# Side-chain preferences of a minibinder against dynein light chain roadblock

The target is dynein light chain roadblock: KRHSSKENGIIVVNTEGIPIKSTMDIPTTTQYASLMHSFILKAWSTVHEIDPQNDLTFLRIRSKKNEMMVAPDKDYSLIVIQNPTE

The starting design is a 70-residue minibinder: PSKKEIKRIAEAQFEADAADFERAFNSQLKILLRDGDINKKEFKELYSIKELLVRAARKRLKKMLKALLQ

Structure prediction before any mutation:
């Protein structure tokens, strides 16, 4: 229903990668949630495999056109997508 | 460096990273509100979620540092 910019937004996903809150349209939310869930889990696994006493705090992915920032948690993950030109 | 110094450096590093995340999150939240993409209720809900997650991350770091450095 909301027609927000597809390049900017906030998504909250649960531990299964299901979006429970989003400011973006459904197709965009689904794409980001699915792809980011897999990546976040791998990032957590990588951090723990290197040092079992370590924990992932924040994840930032910066690309040519945008930036994604993630605050992972055991129950939820908070994903921010932003376009630096805005 | 001493255990106390290592802990202080790690906590300072976390706070810098948390501040950077919060700046990005808050900036996006303000833009979404300005553009009418969310209302004030949704703004408050998302803000509260961010506060809880950052607080939880801080608690996890402190617990990890206590265990690691004894």
């Amino acid at each position: 229903k909301r027609h927000s910019s597809k390049e900017n937004g906030i998504i909250v996903v649960n531990t299964e990668g299901i979006p429970i809150k989003s400011t973006m349209d459904i197709p965009t939310t689904t794409q980001y949630a699915s792809l980011m869930h897999s990546f976040i889990l791998k990032a957590w696994s990588t951090v723990h495999e290197i040092d079992p006493q370590n924990d992932l705090t924040f994840l930032r992915i910066r690309s040519k056109k945008n930036e994604m920032m993630v605050a992972p948690d055991k129950d939820y993950s908070l994903i921010v997508i932003q376009n630096p030109t805005e | 460096p001493s255990k106390k110094e290592i802990k202080r450096i790690a906590e300072a590093q976390f706070e810098a990273d948390a501040a950077d995340f919060e700046r990005a999150f808050n900036s996006q939240l303000k833009i979404l509100l300005r553009d009418g993409d969310i209302n004030k209720k949704e703004f408050k809900e998302l803000y509260s979620i961010k506060e809880l997650l950052v607080r939880a991350a801080r608690k996890r770091l402190k617990k990890m540092l206590k265990a690691l450095l004894q």

The site is a sheet face bearing the target's hydrophobic I10, M69, L78 and V80, with F58 on an adjoining loop. Around it lie polar and charged target residues, including K21, T23, R60, D73 and Q82. The binder covers this surface with two helices joined by a loop. All structures and outcomes here are computational predictions, untested by experiment. Each variant is compared with the working design, the best-ranked sequence up to that point.

(1) F21→M ranks lower than the starting design. The phenylalanine, on the binder's first helix, nestles among target F58, M69, V70, A71, L78 and V80. The methionine variant cannot be placed reliably, so its contacts are unknown, but a flexible chain probably fills this broad patch less well than a ring.

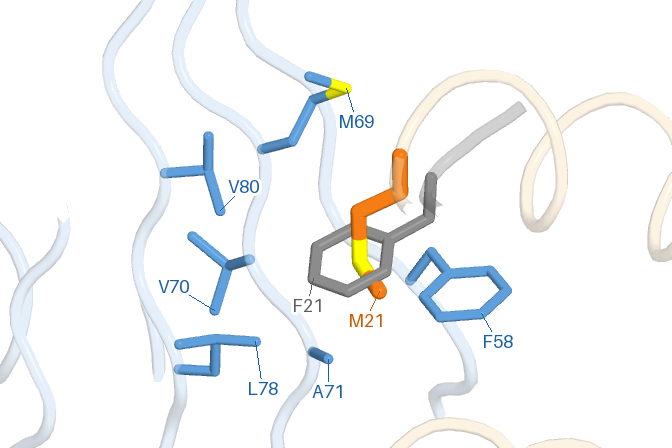
F21→M, with the old side chain in gray, the new in orange, and target F58, M69, V70, A71, L78 and V80 in blue. In every panel, a dashed line is a polar contact in that particular model; the text follows the consensus of the predictions, so the two can differ.

(2) L32→N ranks far higher and becomes the working design. Late in the first helix, leucine touches target I10 and T23, whereas asparagine leaves I10 and hydrogen-bonds to T23. Binder Q28 also gains target G9, while binder A24 loses target M69. A small amide may suit the polar rim of the site better than leucine does.

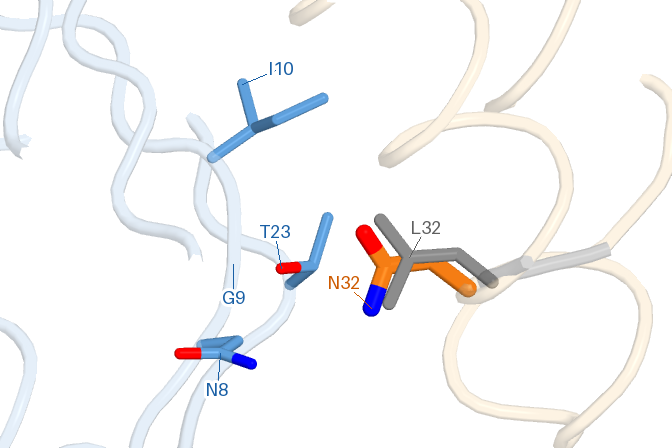
L32→N beside target I10 and T23.

(3) With Q28→K, predicted affinity is much lower. Both side chains reach from the first helix to target N8, G9, I10 and Q82, but lysine gives up V80 and forms a salt bridge with target E86. The backbone of binder A24 also loses its hydrogen bond to Q82. The new charge pair apparently cannot offset these losses.

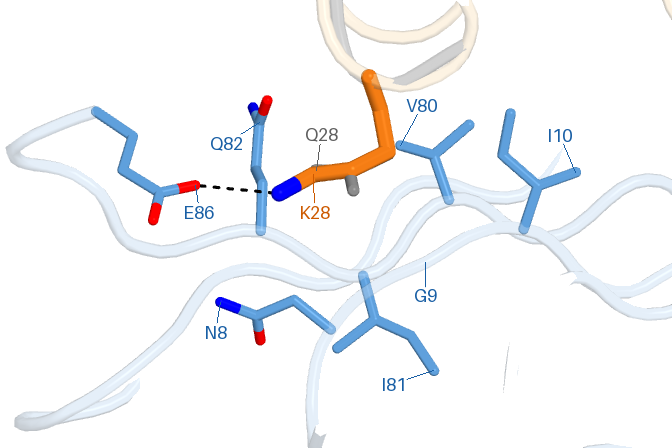
Q28→K with target I10, V80, Q82 and E86.

(4) F25→V is expected to be a stronger binder and is carried forward. This first-helix phenylalanine touches target I10, L78 and V80, and valine retains only V80. Binder I49 gains target V12, and binder R60 hydrogen-bonds to the backbone of target L56. Less bulk may let the helices settle more favorably, although binder K50 leaves L78 and binder N32 loses its hydrogen bond to target T23.

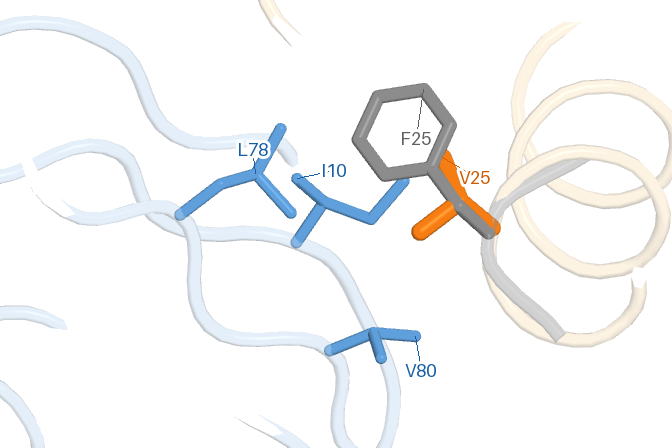
F25→V facing target I10, L78 and V80.

(5) A24→F/I49→A ranks far worse. On the first helix, alanine's backbone bond to target Q82 gives way to ring contacts with target E67, M69, V80 and Q82, and binder F21 loses V80. On the second, shortening I49 removes contacts with target V12 and K21, leaving only a graze of L78. Crowding, lost packing or both could be responsible.

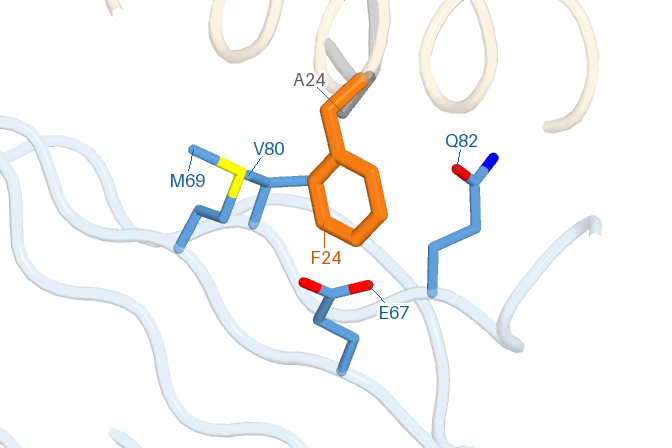
A24→F with target E67, M69, V80 and Q82.

(6) V25→L lowers predicted affinity. Leucine recovers the contacts with target I10 and L78 that phenylalanine makes, and binder I49 again lacks its contact with target V12. Both larger residues thus touch more of the sheet yet rank below valine, which suggests that bulk here compromises the fit elsewhere.

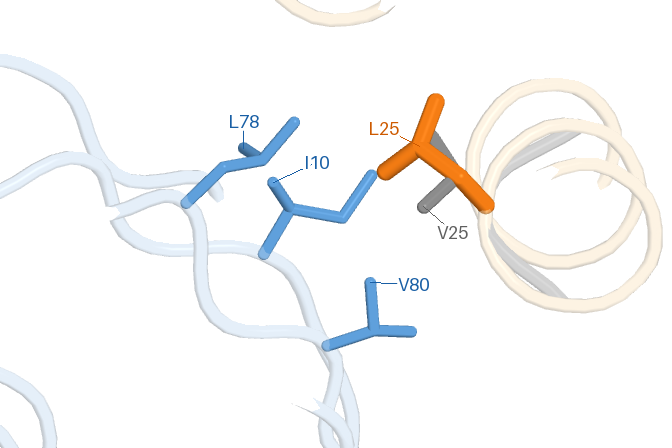
V25→L facing target I10, L78 and V80.

(7) D20→A/L53→F is expected to be a much weaker binder. Alanine removes the first helix's salt bridge to target R60 and hardly reaches target M69. On the second helix, phenylalanine keeps leucine's contacts with target A71, D73 and L78 and adds Y76 and S77, while binder F14 and I49 lose target T57 and V12, respectively. The effects of lost charge and added bulk cannot be separated.

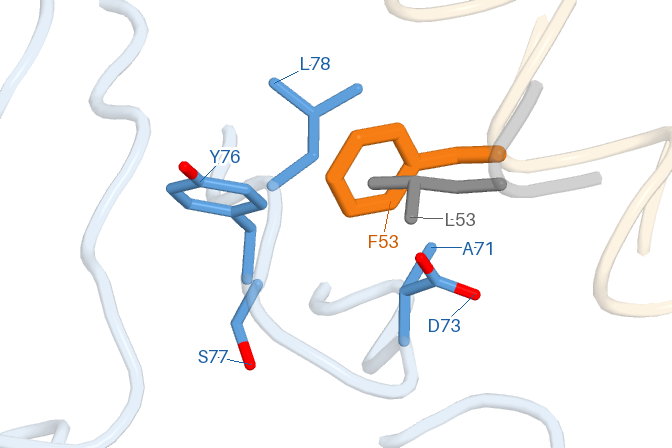
L53→F among target A71, D73, Y76, S77 and L78.

(8) Q28→A ranks lower. Glutamine spans target N8, G9, I10 and V80 and hydrogen-bonds to Q82, but alanine reaches only I10. The backbone bond from binder A24 to Q82 also disappears. A methyl group seems too small to cover this part of the sheet.

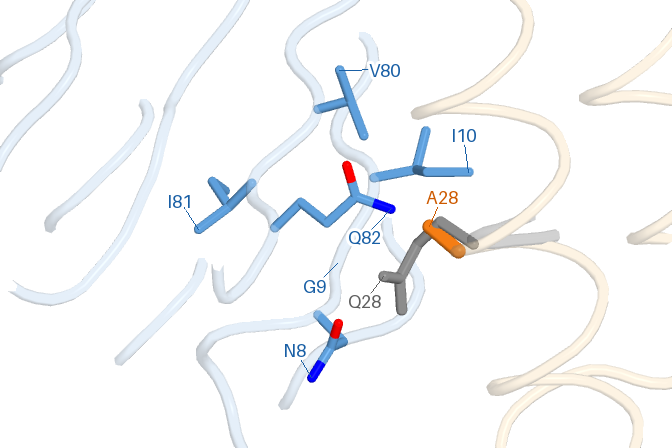
Q28→A with target N8, I10, V80 and Q82.

(9) Predicted affinity falls sharply with F21→D. The ring's hydrophobic contacts give way to a complex too uncertain to interpret. Burying a carboxylate against target F58, M69 and L78 would carry a high desolvation cost, a plausible reason why aspartate fares so poorly.

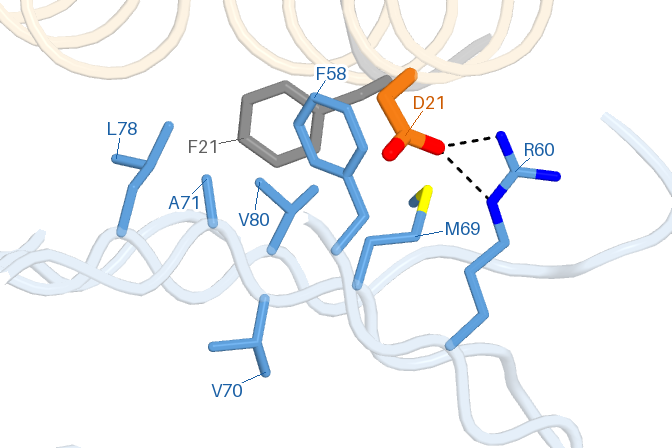
F21→D among target F58, M69, L78 and V80.

(10) R34→D leaves the ranking essentially unchanged and is not retained. Neither residue, near the end of the first helix, makes a lasting contact with the target, which probably explains why charge reversal is tolerated. Binder N32 regains its hydrogen bond to target T23 without evident benefit.

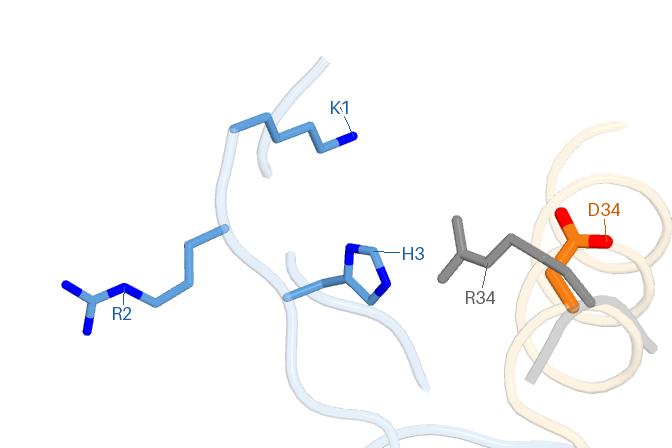
R34→D with target K1, R2 and H3.

(11) D20→E ranks about level with the working design, which keeps aspartate. Either acid forms the salt bridge to target R60. The longer glutamate also touches target M69 but approaches the like charge of target E67, and these effects may cancel.

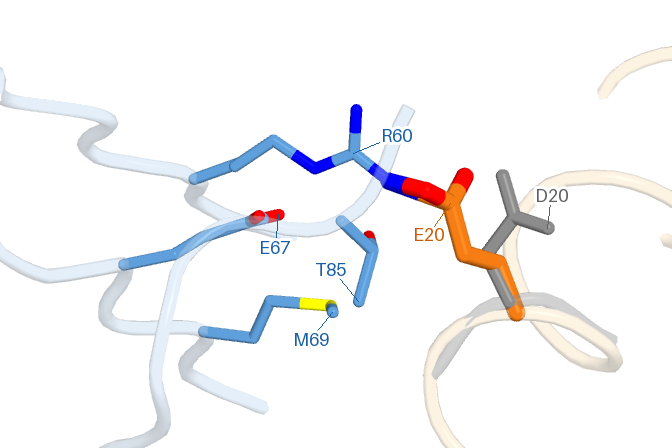
D20→E beside target R60, E67 and M69.

(12) For R34→K, predicted affinity is much the same, and arginine stays. Lysine preserves the positive charge and likewise has no persistent partner on the target, consistent with a position outside the interface.

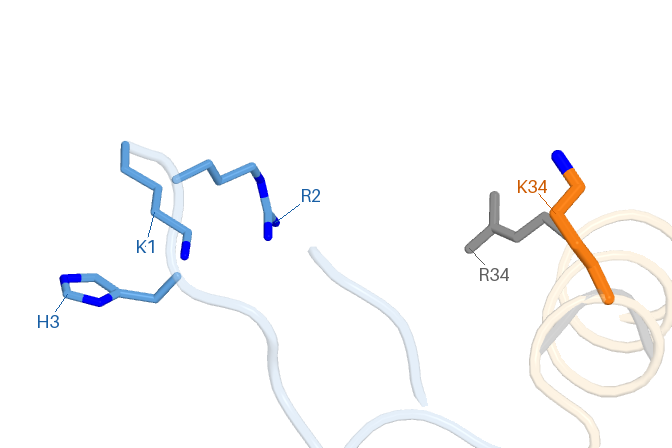
R34→K with target K1, R2 and H3.

(13) F21→W ranks worse. Tryptophan still meets target F58, M69, V70, A71 and L78 but loses V80, while binder V25 gains L78. Aromatic character alone appears insufficient, and the larger indole probably matches the shape of the patch less closely.

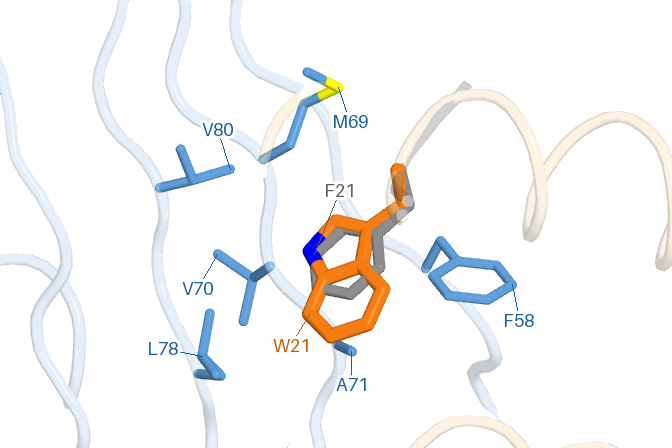
F21→W among target F58, M69, L78 and V80.

(14) A56→R/L68→R ranks higher and becomes the working design. Both positions lie on the second helix, where alanine only brushes target D73 and leucine has no stable contact. R56 forms salt bridges with target D73 and D75, despite the nearby positive charge of target K74, and R68 pairs with target D51. Complementing these acidic loops is the likely benefit, although neither mutation can be credited alone.

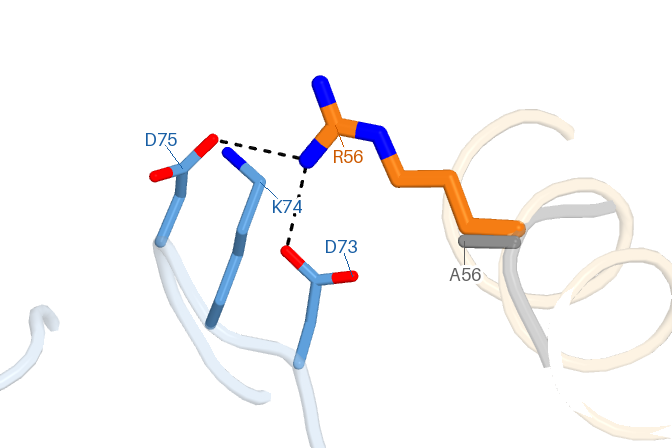
A56→R beside target D73, K74 and D75.

(15) Q28→V makes little difference to predicted affinity and is not adopted. Valine maintains glutamine's contacts with target N8, G9, I10, V80 and Q82. The hydrogen bonds to Q82 from binder positions 24 and 28 are lost, while binder N32 gains one to the backbone of N8. Covering this surface may matter more than bonding to Q82.

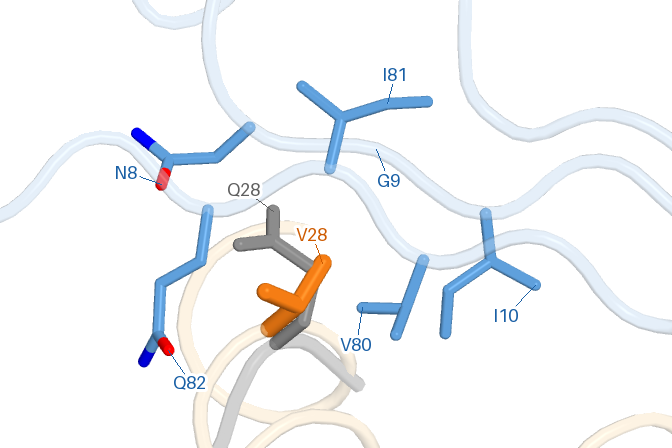
Q28→V with target N8, I10, V80 and Q82.

(16) Q28→T ranks about the same, so glutamine remains. Threonine lies against target N8, G9, I10 and V80 and preserves the hydrogen bond to Q82. It resembles valine in shape and outcome, again suggesting that this bond adds little.

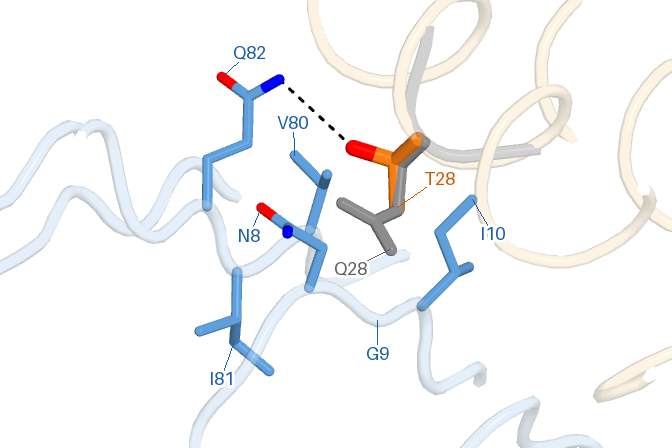
Q28→T with target N8, I10, V80 and Q82.

(17) A far weaker binder is predicted for Q28→F. The ring keeps target N8, G9 and I10 but leaves V80 and Q82 for T23. Binder N32 loses its packing against T23, and binder A24 loses target M69 and Q82. The ring appears too large for glutamine's place and disturbs its neighbors.

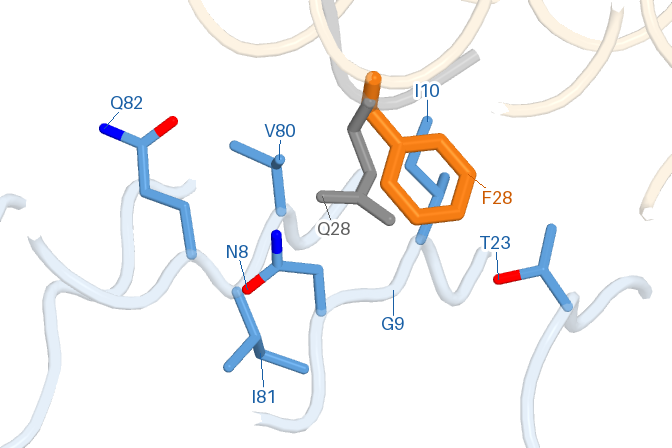
Q28→F with target I10, T23, V80 and Q82.

(18) L53→K/R68→K ranks on a par with the working design and is not carried forward. K53 exchanges leucine's contacts with target A71, S77 and L78 for salt bridges to D73 and D75 and a hydrogen bond to the backbone of Y76. K68 preserves the pairing with target D51. Polar gains may balance lost packing, though the two mutations are not tested separately.

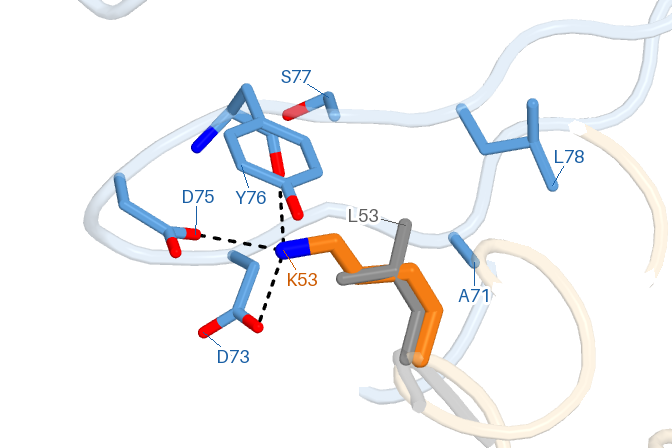
L53→K among target A71, D73, D75, Y76 and L78.

The best design overall is variant 14, which carries L32→N/F25→V/A56→R/L68→R, ranks far above the start and has a confidently predicted interface: PSKKEIKRIAEAQFEADAADFERAVNSQLKINLRDGDINKKEFKELYSIKELLVRRARKRLKKMLKARLQ

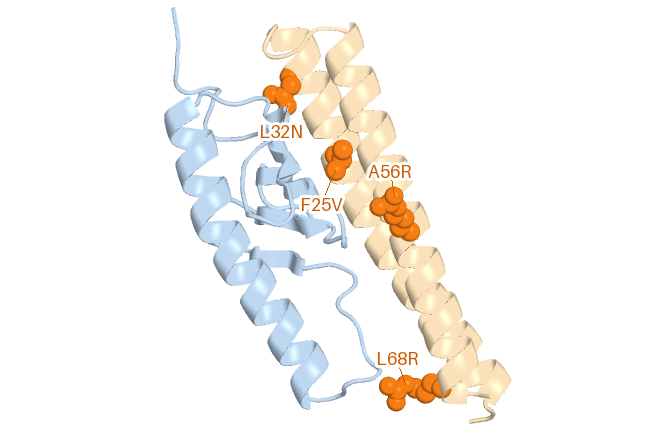
The final complex, with the target in pale blue, the binder in pale orange and side chains that differ from the start as orange spheres.

Against this target, the predictions favor a hydrophobic center built around binder F21, where methionine, tryptophan and especially aspartate rank lower. Beside it they favor moderate size: valine over leucine or phenylalanine at position 25, and glutamine, valine or threonine at 28. These three residues at 28 all reach target V80, whereas alanine, lysine and phenylalanine miss it and are disfavored.

At the rim, the predictions favor asparagine over leucine at binder position 32 and accept either acid at 20, opposite target R60. They also favor basic residues at 56 and 68, taken together, facing target D73, D75 and D51. Binder position 34 tolerates either charge. The combinations to avoid, on the same computed evidence, are a ring at 24 with a shortened side chain at 49, and a ring at 53 with loss of the acid at 20.